A binder for this HEPN domain-containing protein from the DPANN group has to fit a chemically mixed surface, where tyrosine rings lie among arginines, lysines and glutamates. Covering the rings displaces water from their charged neighbours, which then need partners of their own. All structures and binding outcomes here are computed predictions, with no affinity measurements behind them.

Target sequence: MIEKKIDWKECCDKRIAKRIAPDTNLINSLKKTSHNKLKSSEELSTSEVTASSKFILAYDSLRELLEALALTKGFKIYNHECYTSFLNEIMNESIKAEEFDEIRKIRNKINYYGEELDIEDSQDQLNKIRSIRNFILNLLK

Starting binder, a 90-residue minibinder: GNEDIEKLERMLADIEKTIDENRDKFTDEDMSDFLDRVNDAQEELKQIKVELAEAEGSGDSAKIAALARLVKQLIAFANKLASMLAKALQ

Here is the predicted structure of the unmutated complex.
């Protein structure tokens, strides 16, 4: 499984990540939409029908907080893989970067292969998502 | 097969190049949407190639056939993305 992973230098060289000026209004908007998406995920009843949807909403809530965090560090990141490189190389959070990368790959399997998560797997992923979100929220205080 | 994978790689690279060459025609939101879609397909293809190599090494004919179908689904996705991109640039 050790194919070449995109690193932060490549993300920038390909213009997938770029420097931008801070935007407090966007950061605050992302924090709000992220909160609402996680709450929407939690308000859906738990069943085999809803398990994947609950995960997707929670994943989107995490990605929006990562976008907000990147903005506080002066970066715009255009794809999901480069958030892994951002966490690993800019934030020096290798364990969280690995966790996010695994979560992202599950999201991709749902989006492109039509895979479904069962309730247990969805709940396990939601717990990991909440943990990373809490870390990011503490940094955004 | 291998021809479908090479075709898909070229399609995704062409889409990515078209997006990059026309950055000034997109909002940041549209840019992110197009780049994320092409990147997701590129990553799925990378994973399919890894799984295909493993399935070919083990002689798992059913998995090889399933992976071939997924490549065709991604080609359909890439065609749709290219059409969306062309309309956005009109």
């Amino acid at each position: 499984m050790i194919e070449k992973k995109i690193d932060w230098k490549e993300c920038c060289d390909k213009r997938i990540a770029k420097r931008i000026a801070p935007d407090t209004n966007l950061i605050n908007s992302l924090k709000k939409t992220s909160h609402n998406k996680l709450k929407s995920s939690e308000e859906l009843s738990t069943s085999e029908v809803t398990a994947s949807s609950k995960f997707i909403l929670a994943y989107d809530s995490l990605r929006e907080l990562l976008e907000a965090l990147a903005l506080t560090k002066g970066f715009k990141i255009y794809n999901h893989e480069c958030y892994t490189s951002f966490l690993n190389e800019i934030m020096n959070e290798s364990i969280k970067a690995e966790e996010f990368d695994e979560i992202r790959k599950i999201r991709n399997k749902i989006n492109y292969y039509g895979e479904e998560l069962d309730i247990e797997d969805s709940q396990d992923q939601l717990n990991k998502i909440r943990s990373i979100r809490n870390f990011i929220l503490n940094l955004l205080k | 097969g291998n021809e479908d994978i090479e075709k898909l790689e070229r399609m995704l690279a062409d889409i990515e190049k078209t997006i990059d060459e026309n950055r000034d025609k997109f909002t940041d939101e549209d840019m992110s949407d197009f780049l994320d879609r092409v990147n997701d397909a590129q990553e799925e293809l990378k994973q399919i190639k890894v799984e295909l190599a493993e399935a070919e090494g083990s002689g798992d004919s059913a998995k090889i056939a399933a992976l071939a179908r997924l490549v065709k689904q991604l080609i359909a996705f890439a065609n749709k993305l290219a059409s969306m991109l062309a309309k956005a640039l009109q």

The binder's second helix supplies most of the interface, running from target Y78 past H80 and R107 to Y112 and Y113. Its first helix meets target R15, and its third rests against target Y112 and Y113. The starting design is the initial running best.

The first mutant combines R23→E and N39→Q. Binder R23, in helix 1, lies against target R15 and hydrogen-bonds to its backbone, while binder N39, in helix 2, hydrogen-bonds to target N79. The mutant is predicted to bind more weakly. No reliable bound arrangement emerges, so the new contacts are unknown. An acid near target R15 looks attractive by charge alone, but either replacement may disturb a well-placed hydrogen bond.

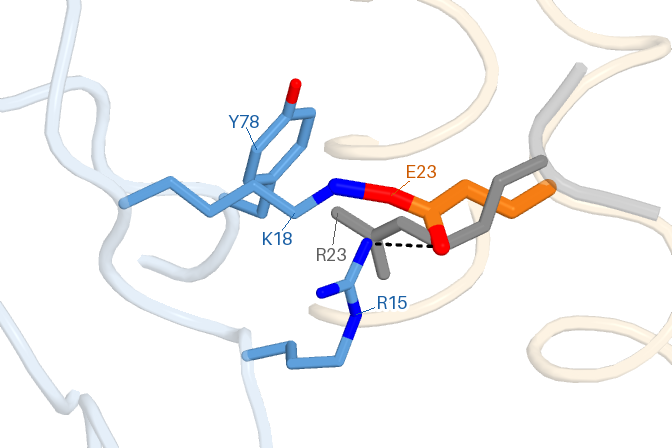
R23→E near target R15, K18 and Y78, with the old side chain in gray, the new one in orange and target residues in blue. Dashes in these pictures mark polar contacts in a single prediction; some don't hold up in repeat predictions, and the text doesn't count them.

D40→T changes a helix 2 aspartate that forms a salt bridge with target R107 and touches target Y112. This design is predicted to bind more tightly and becomes the running best. Threonine gives up the salt bridge and sits against target N108 and Y112, while binder D20 gains a backbone hydrogen bond with target R15. A neutral side chain is probably easier to shield from water beside the tyrosine ring.

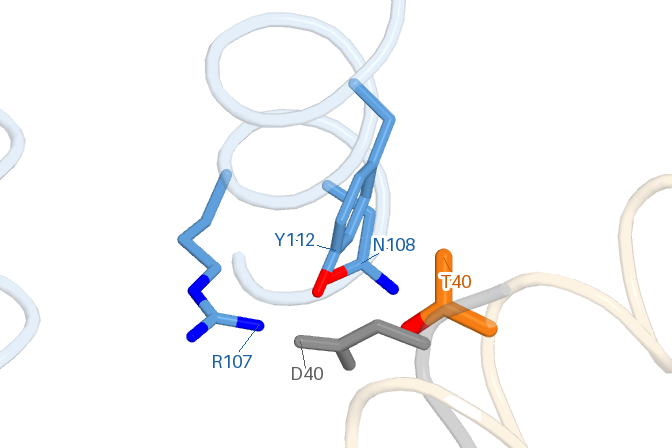
D40→T with target R107, N108 and Y112.

With T40 in place, R23→S and R37→Y replace the arginines that lean on target R15 and Y112, respectively. The pair is predicted to bind far more weakly, and its placement on the target is uncertain. Serine may be too short to reach the target R15 backbone, or tyrosine may crowd target Y112, but the effects cannot be separated.

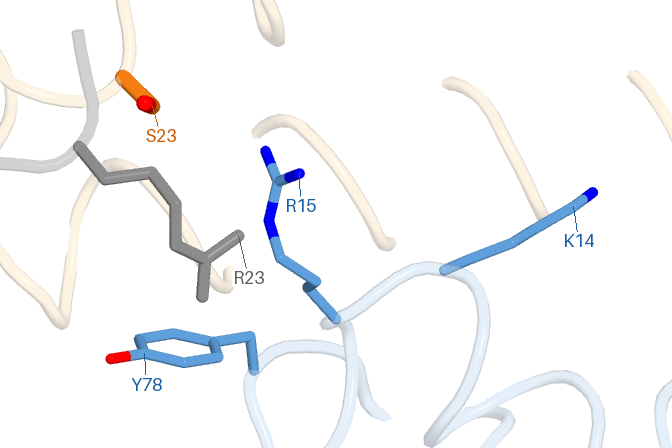
R23→S with target K14, R15 and Y78.

T40→F alters the threonine lying against target N108 and Y112. The resulting binder is predicted to bind far more tightly, and F40 is carried forward. Phenylalanine keeps those contacts and extends to target Y113. Elsewhere, binder E44 gains a salt bridge with target K109 and binder Q73 meets target Y113, while the backbone hydrogen bond at binder D20 disappears. The large nonpolar ring likely fills space beside the tyrosines that threonine leaves open.

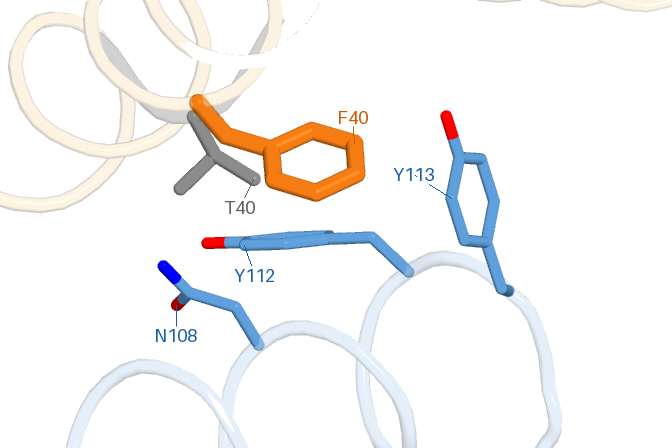
T40→F beside target N108, Y112 and Y113.

In helix 1, D20→T replaces the aspartate that pairs with target R15. This mutant is predicted to bind much more weakly than the running best. Threonine only grazes target K14. Binder L35 picks up target I16, but binder R23 approaches the like-charged target K18, and binder K46 and Q73 lose touch with target E3 and Y113. These scattered changes suggest that the short, branched side chain shifts the binder's seating, so the missing salt bridge need not be the cause.

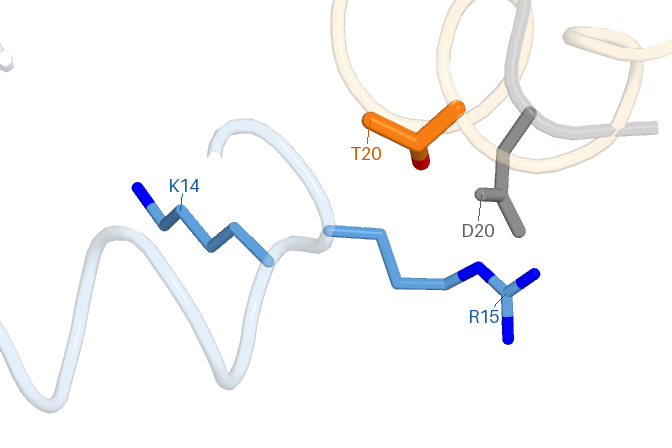
D20→T with target K14 and R15.

The next mutant carries F40→L and E43→Q. Binder F40 contacts target N108, Y112 and Y113, and binder E43, a turn along helix 2, forms a salt bridge with target R104 close to the acidic target E81. The design is predicted to bind far more weakly, with no dependable model of the complex. Leucine offers less flat surface and glutamine cannot form an ion pair. Either loss could outweigh any relief from repulsion by target E81.

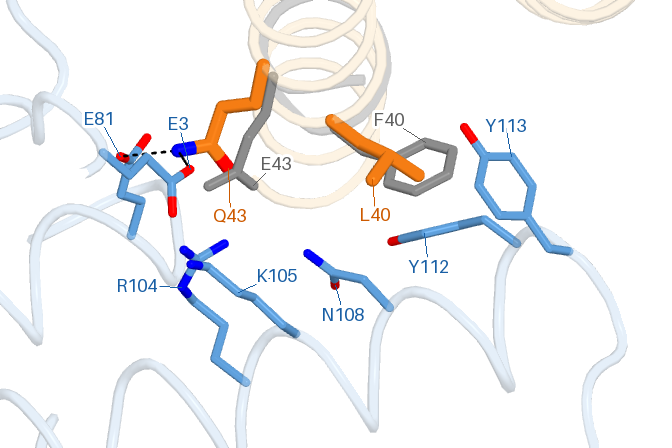
E43→Q and F40→L among target E3, E81, R104, K105, N108, Y112 and Y113.

D28→L and D36→Y both replace helix 2 acids. Binder D28 touches target K76 and hydrogen-bonds to target Y78. Binder D36 lies against target N79 and H80, pairs with target R107, and hydrogen-bonds to target Y112 and the H80 backbone. This combination is predicted to bind much more weakly, and its contacts cannot be assigned with confidence. Larger, uncharged side chains plausibly break up these polar networks, although the share of each is unknown.

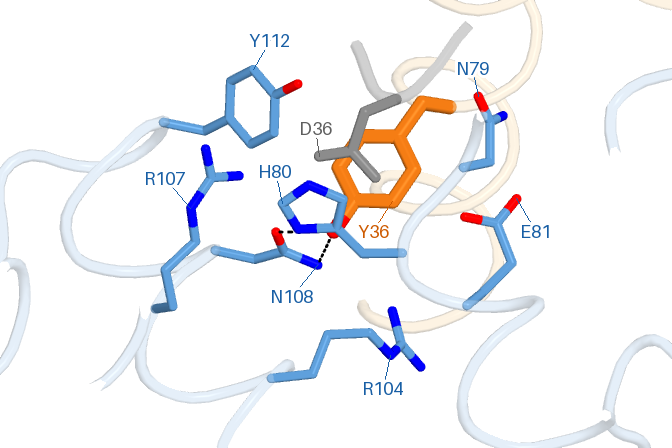
D36→Y near target N79, H80, R107 and Y112.

F40→Q comes with V50→E, changing the ring beside the target tyrosines and a helix 2 valine that touches target M1. The mutant is predicted to bind far more weakly. Glutamine still reaches target N108, Y112 and Y113 and adds a hydrogen bond to N108, whereas binder E50 finds no lasting partner. Binder E44 and Q73 lose target K109 and Y113. An amide may be a poor substitute for a ring even with the same neighbours, though V50→E could also be responsible.

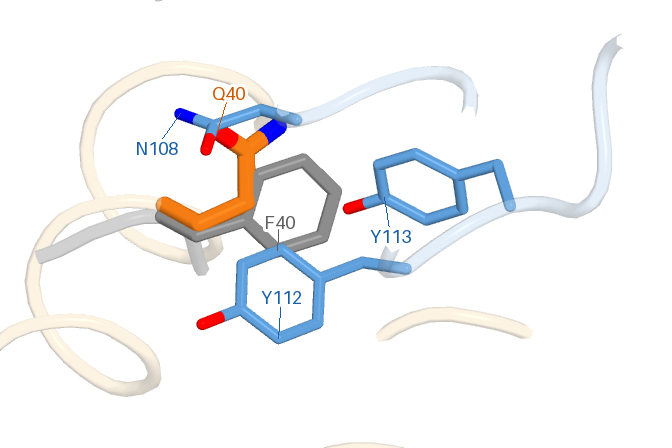
F40→Q beside target N108, Y112 and Y113.

D36→E adds a methylene to the acid that engages target N79, H80, R107 and Y112. It is predicted to bind about as tightly as the running best, which retains D36. Glutamate preserves the salt bridge to target R107 and the hydrogen bond to the target H80 backbone, but lets go of target N79 and Y112. The preserved interactions appear to be the more important ones.

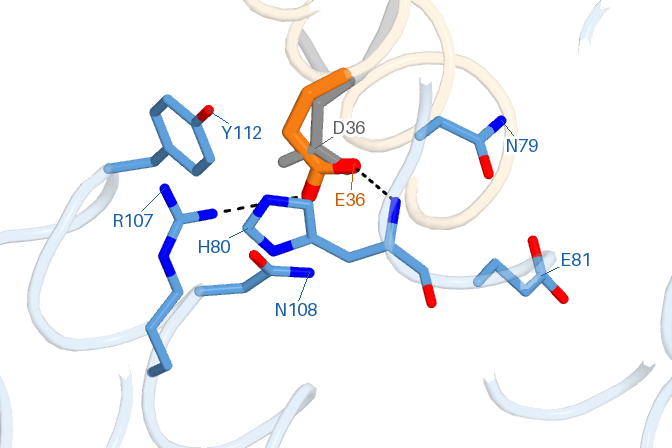
D36→E with target N79, H80, R107 and Y112.

D36→E is then paired with F77→I, which replaces a helix 3 ring resting on target Y112. The double mutant is predicted to bind more tightly, and both replacements join F40 in the running best. Binder E36 again holds target H80 and R107, and binder I77 still contacts target Y112. Binder L70 takes over from Q73 against target Y113, and binder E44 loses its bridge to target K109. Since D36→E alone changes little, the gain points to isoleucine, at least alongside E36, perhaps because its smaller size lets helix 3 settle better.

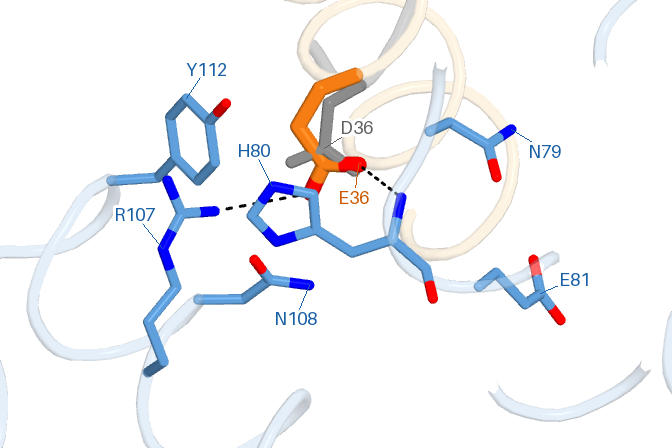
The D36→E replacement of this pair, near target N79, H80, R107 and Y112.

E36→H replaces the glutamate that now bonds to target R107 and the target H80 backbone. The histidine variant is predicted to bind far more weakly. Its ring touches target H80 and hydrogen-bonds to target R107 and Y112, and binder N39 settles against target E81. Both the salt bridge and the backbone bond are gone, which suggests that a mostly neutral ring cannot stand in for a carboxylate here.

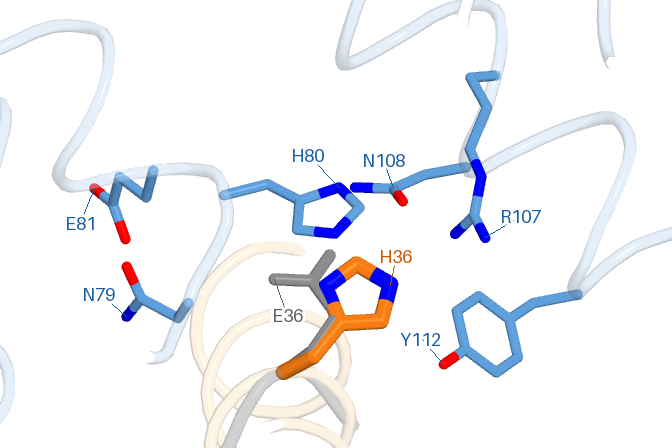
E36→H with target H80, E81, R107 and Y112.

R23→L and E36→K change the side chains that hydrogen-bond to the target backbone at R15 and H80, with binder E36 also pairing with target R107. This mutant is predicted to bind much more weakly. Leucine still touches target R15 and lysine lies against target N79 and H80, but neither keeps those polar bonds. Binder D20, S32 and N39 lose target R15, Y78 and N79, while binder L35 and N39 gain packing against target I16 and E81. A positive charge near target R107 is a likely liability, though the leucine may contribute.

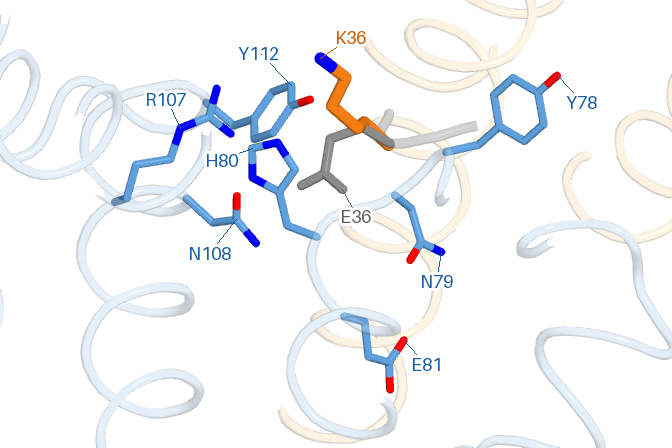
E36→K near target Y78, N79, H80 and R107.

Further along helix 2, K46→Y exchanges a lysine that rests against target E3. Predicted binding is essentially unchanged, and K46 stays. Tyrosine contacts target K4 instead, apparently trading one peripheral contact for another of similar worth.

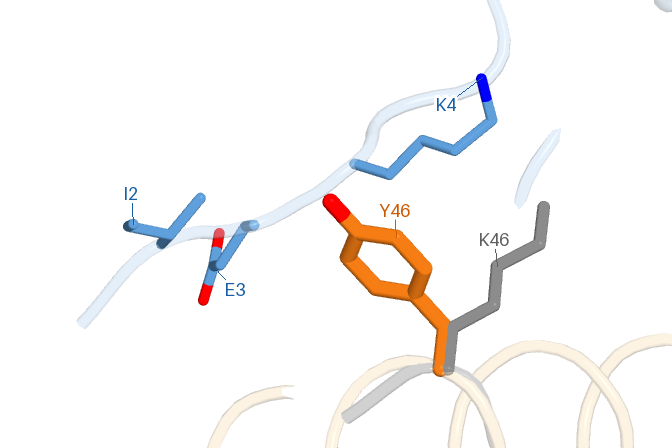
K46→Y with target I2, E3 and K4.

Also in helix 2, R37→I and Q47→L replace an arginine touching target Y112 and a glutamine with no consistent target partner. The mutant is predicted to bind about equally well, and neither replacement is kept. Isoleucine maintains the contact with target Y112, while leucine remains unengaged. Binder position 37 seems to contribute through its hydrocarbon portion more than its charge.

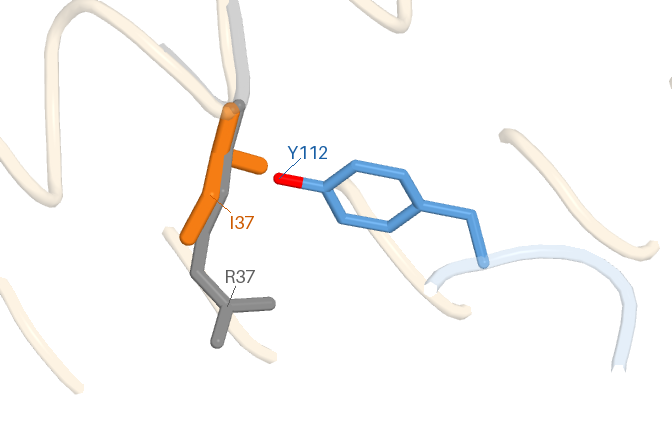
R37→I beside target Y112.

E44→I changes a helix 2 glutamate that both lies against target Y113 and hydrogen-bonds to it. With this single replacement the design is predicted to bind far more weakly, and no trustworthy bound geometry is found. Isoleucine's side chain cannot hydrogen-bond, so a reasonable inference is that target Y113 needs a polar partner on this side.

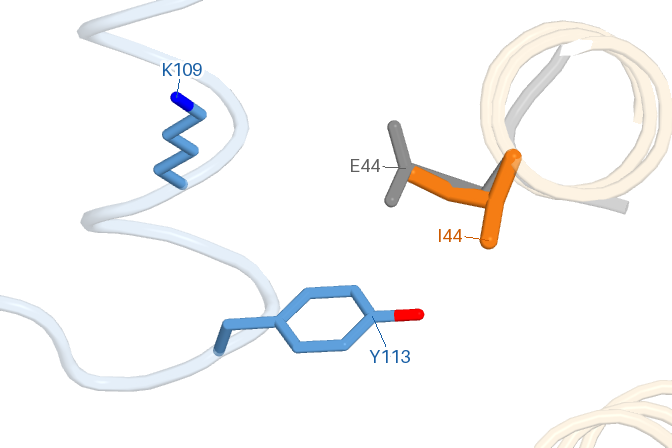
E44→I with target K109 and Y113.

R23→Y and N39→H alter the arginine at target R15 and the asparagine that, in the running best, touches target N79 and hydrogen-bonds to target E81. The pair is predicted to bind more weakly. Tyrosine retains the packing and backbone hydrogen bond at target R15, where binder D20 also gains a backbone bond. Histidine meets target I16 and hydrogen-bonds to target N79, leaving target E81. These plausible contacts do not clearly explain the decline.

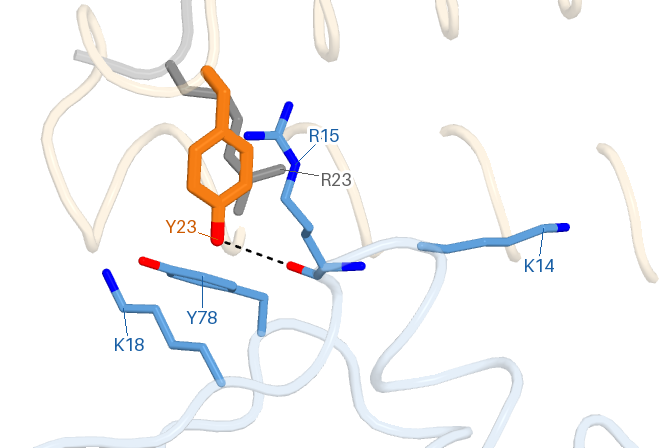
R23→Y near target K14, R15, K18 and Y78.

D20→Q puts a neutral amide in place of the acid paired with target R15. The mutant is predicted to bind about as tightly as the running best, so D20 remains. Glutamine hydrogen-bonds to the backbone of target K14. The salt bridge thus appears replaceable, and glutamine's reach may supply an alternative that threonine lacks.

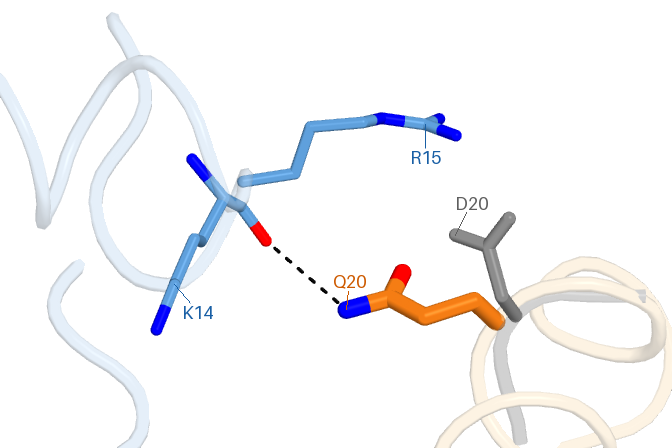
D20→Q with target K14 and R15.

E43→D shortens the acid paired with target R104, and the accompanying I77→R changes the isoleucine against target Y112. This design is predicted to bind much more weakly. Aspartate keeps the salt bridge but lies near the negative target E3 as well as E81, and arginine only brushes target Y112 and Y113. Binder R37 and L70 lose those tyrosines, while helix 1 contacts rearrange, including a new salt bridge from binder E16 to target K14. Poorer packing and added repulsion could each play a part.

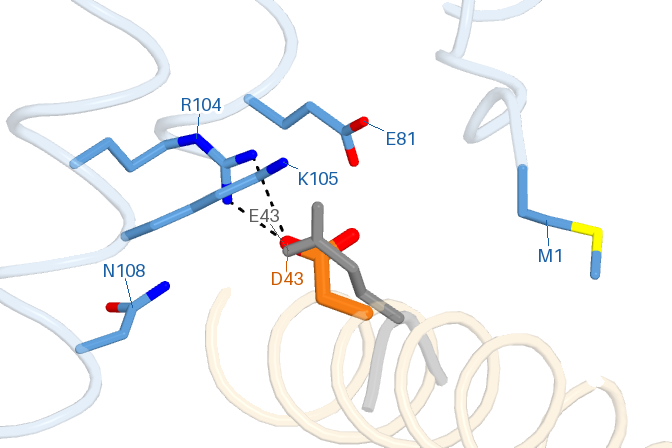
E43→D among target M1, E81, R104, K105 and N108.

The best design overall carries D36→E, D40→F and F77→I. It is predicted to bind far more tightly than the starting binder, and its interface is modelled with confidence.

Final sequence: GNEDIEKLERMLADIEKTIDENRDKFTDEDMSDFLERVNFAQEELKQIKVELAEAEGSGDSAKIAALARLVKQLIAIANKLASMLAKALQ

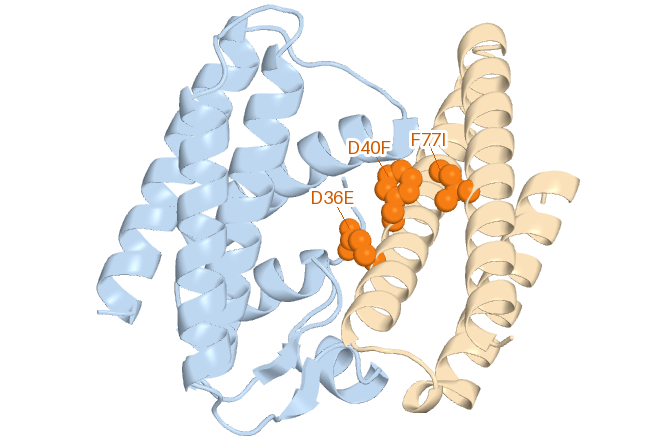
The whole final complex, with the target in pale blue, the binder in pale orange and side chains that differ from the start as orange spheres.

The predictions favor a nonpolar centre against target Y112 and Y113. Phenylalanine at binder position 40 gives the clearest gain, supported by isoleucine at 77 and accompanied by leucine at 70. Around this centre they favor specific polar partners: an acid of either length at binder 36 for target R107 and the H80 backbone, and glutamate at binder 44 for target Y113. Binder position 20 accepts aspartate or glutamine, each able to bond near target K14 and R15.

Binder R23, D28, N39 and E43 are worth retaining opposite target R15, Y78, N79 and R104, although that evidence comes only from paired replacements. Binder M31, S32 and L35 also cover target Y78 but are untested, and binder positions 37, 46 and 47 tolerate the changes tried. The predictions argue against threonine at binder 20, loss of the negative charge at 36 and isoleucine at 44, and less directly against giving up the ring at 40 or placing arginine at 77.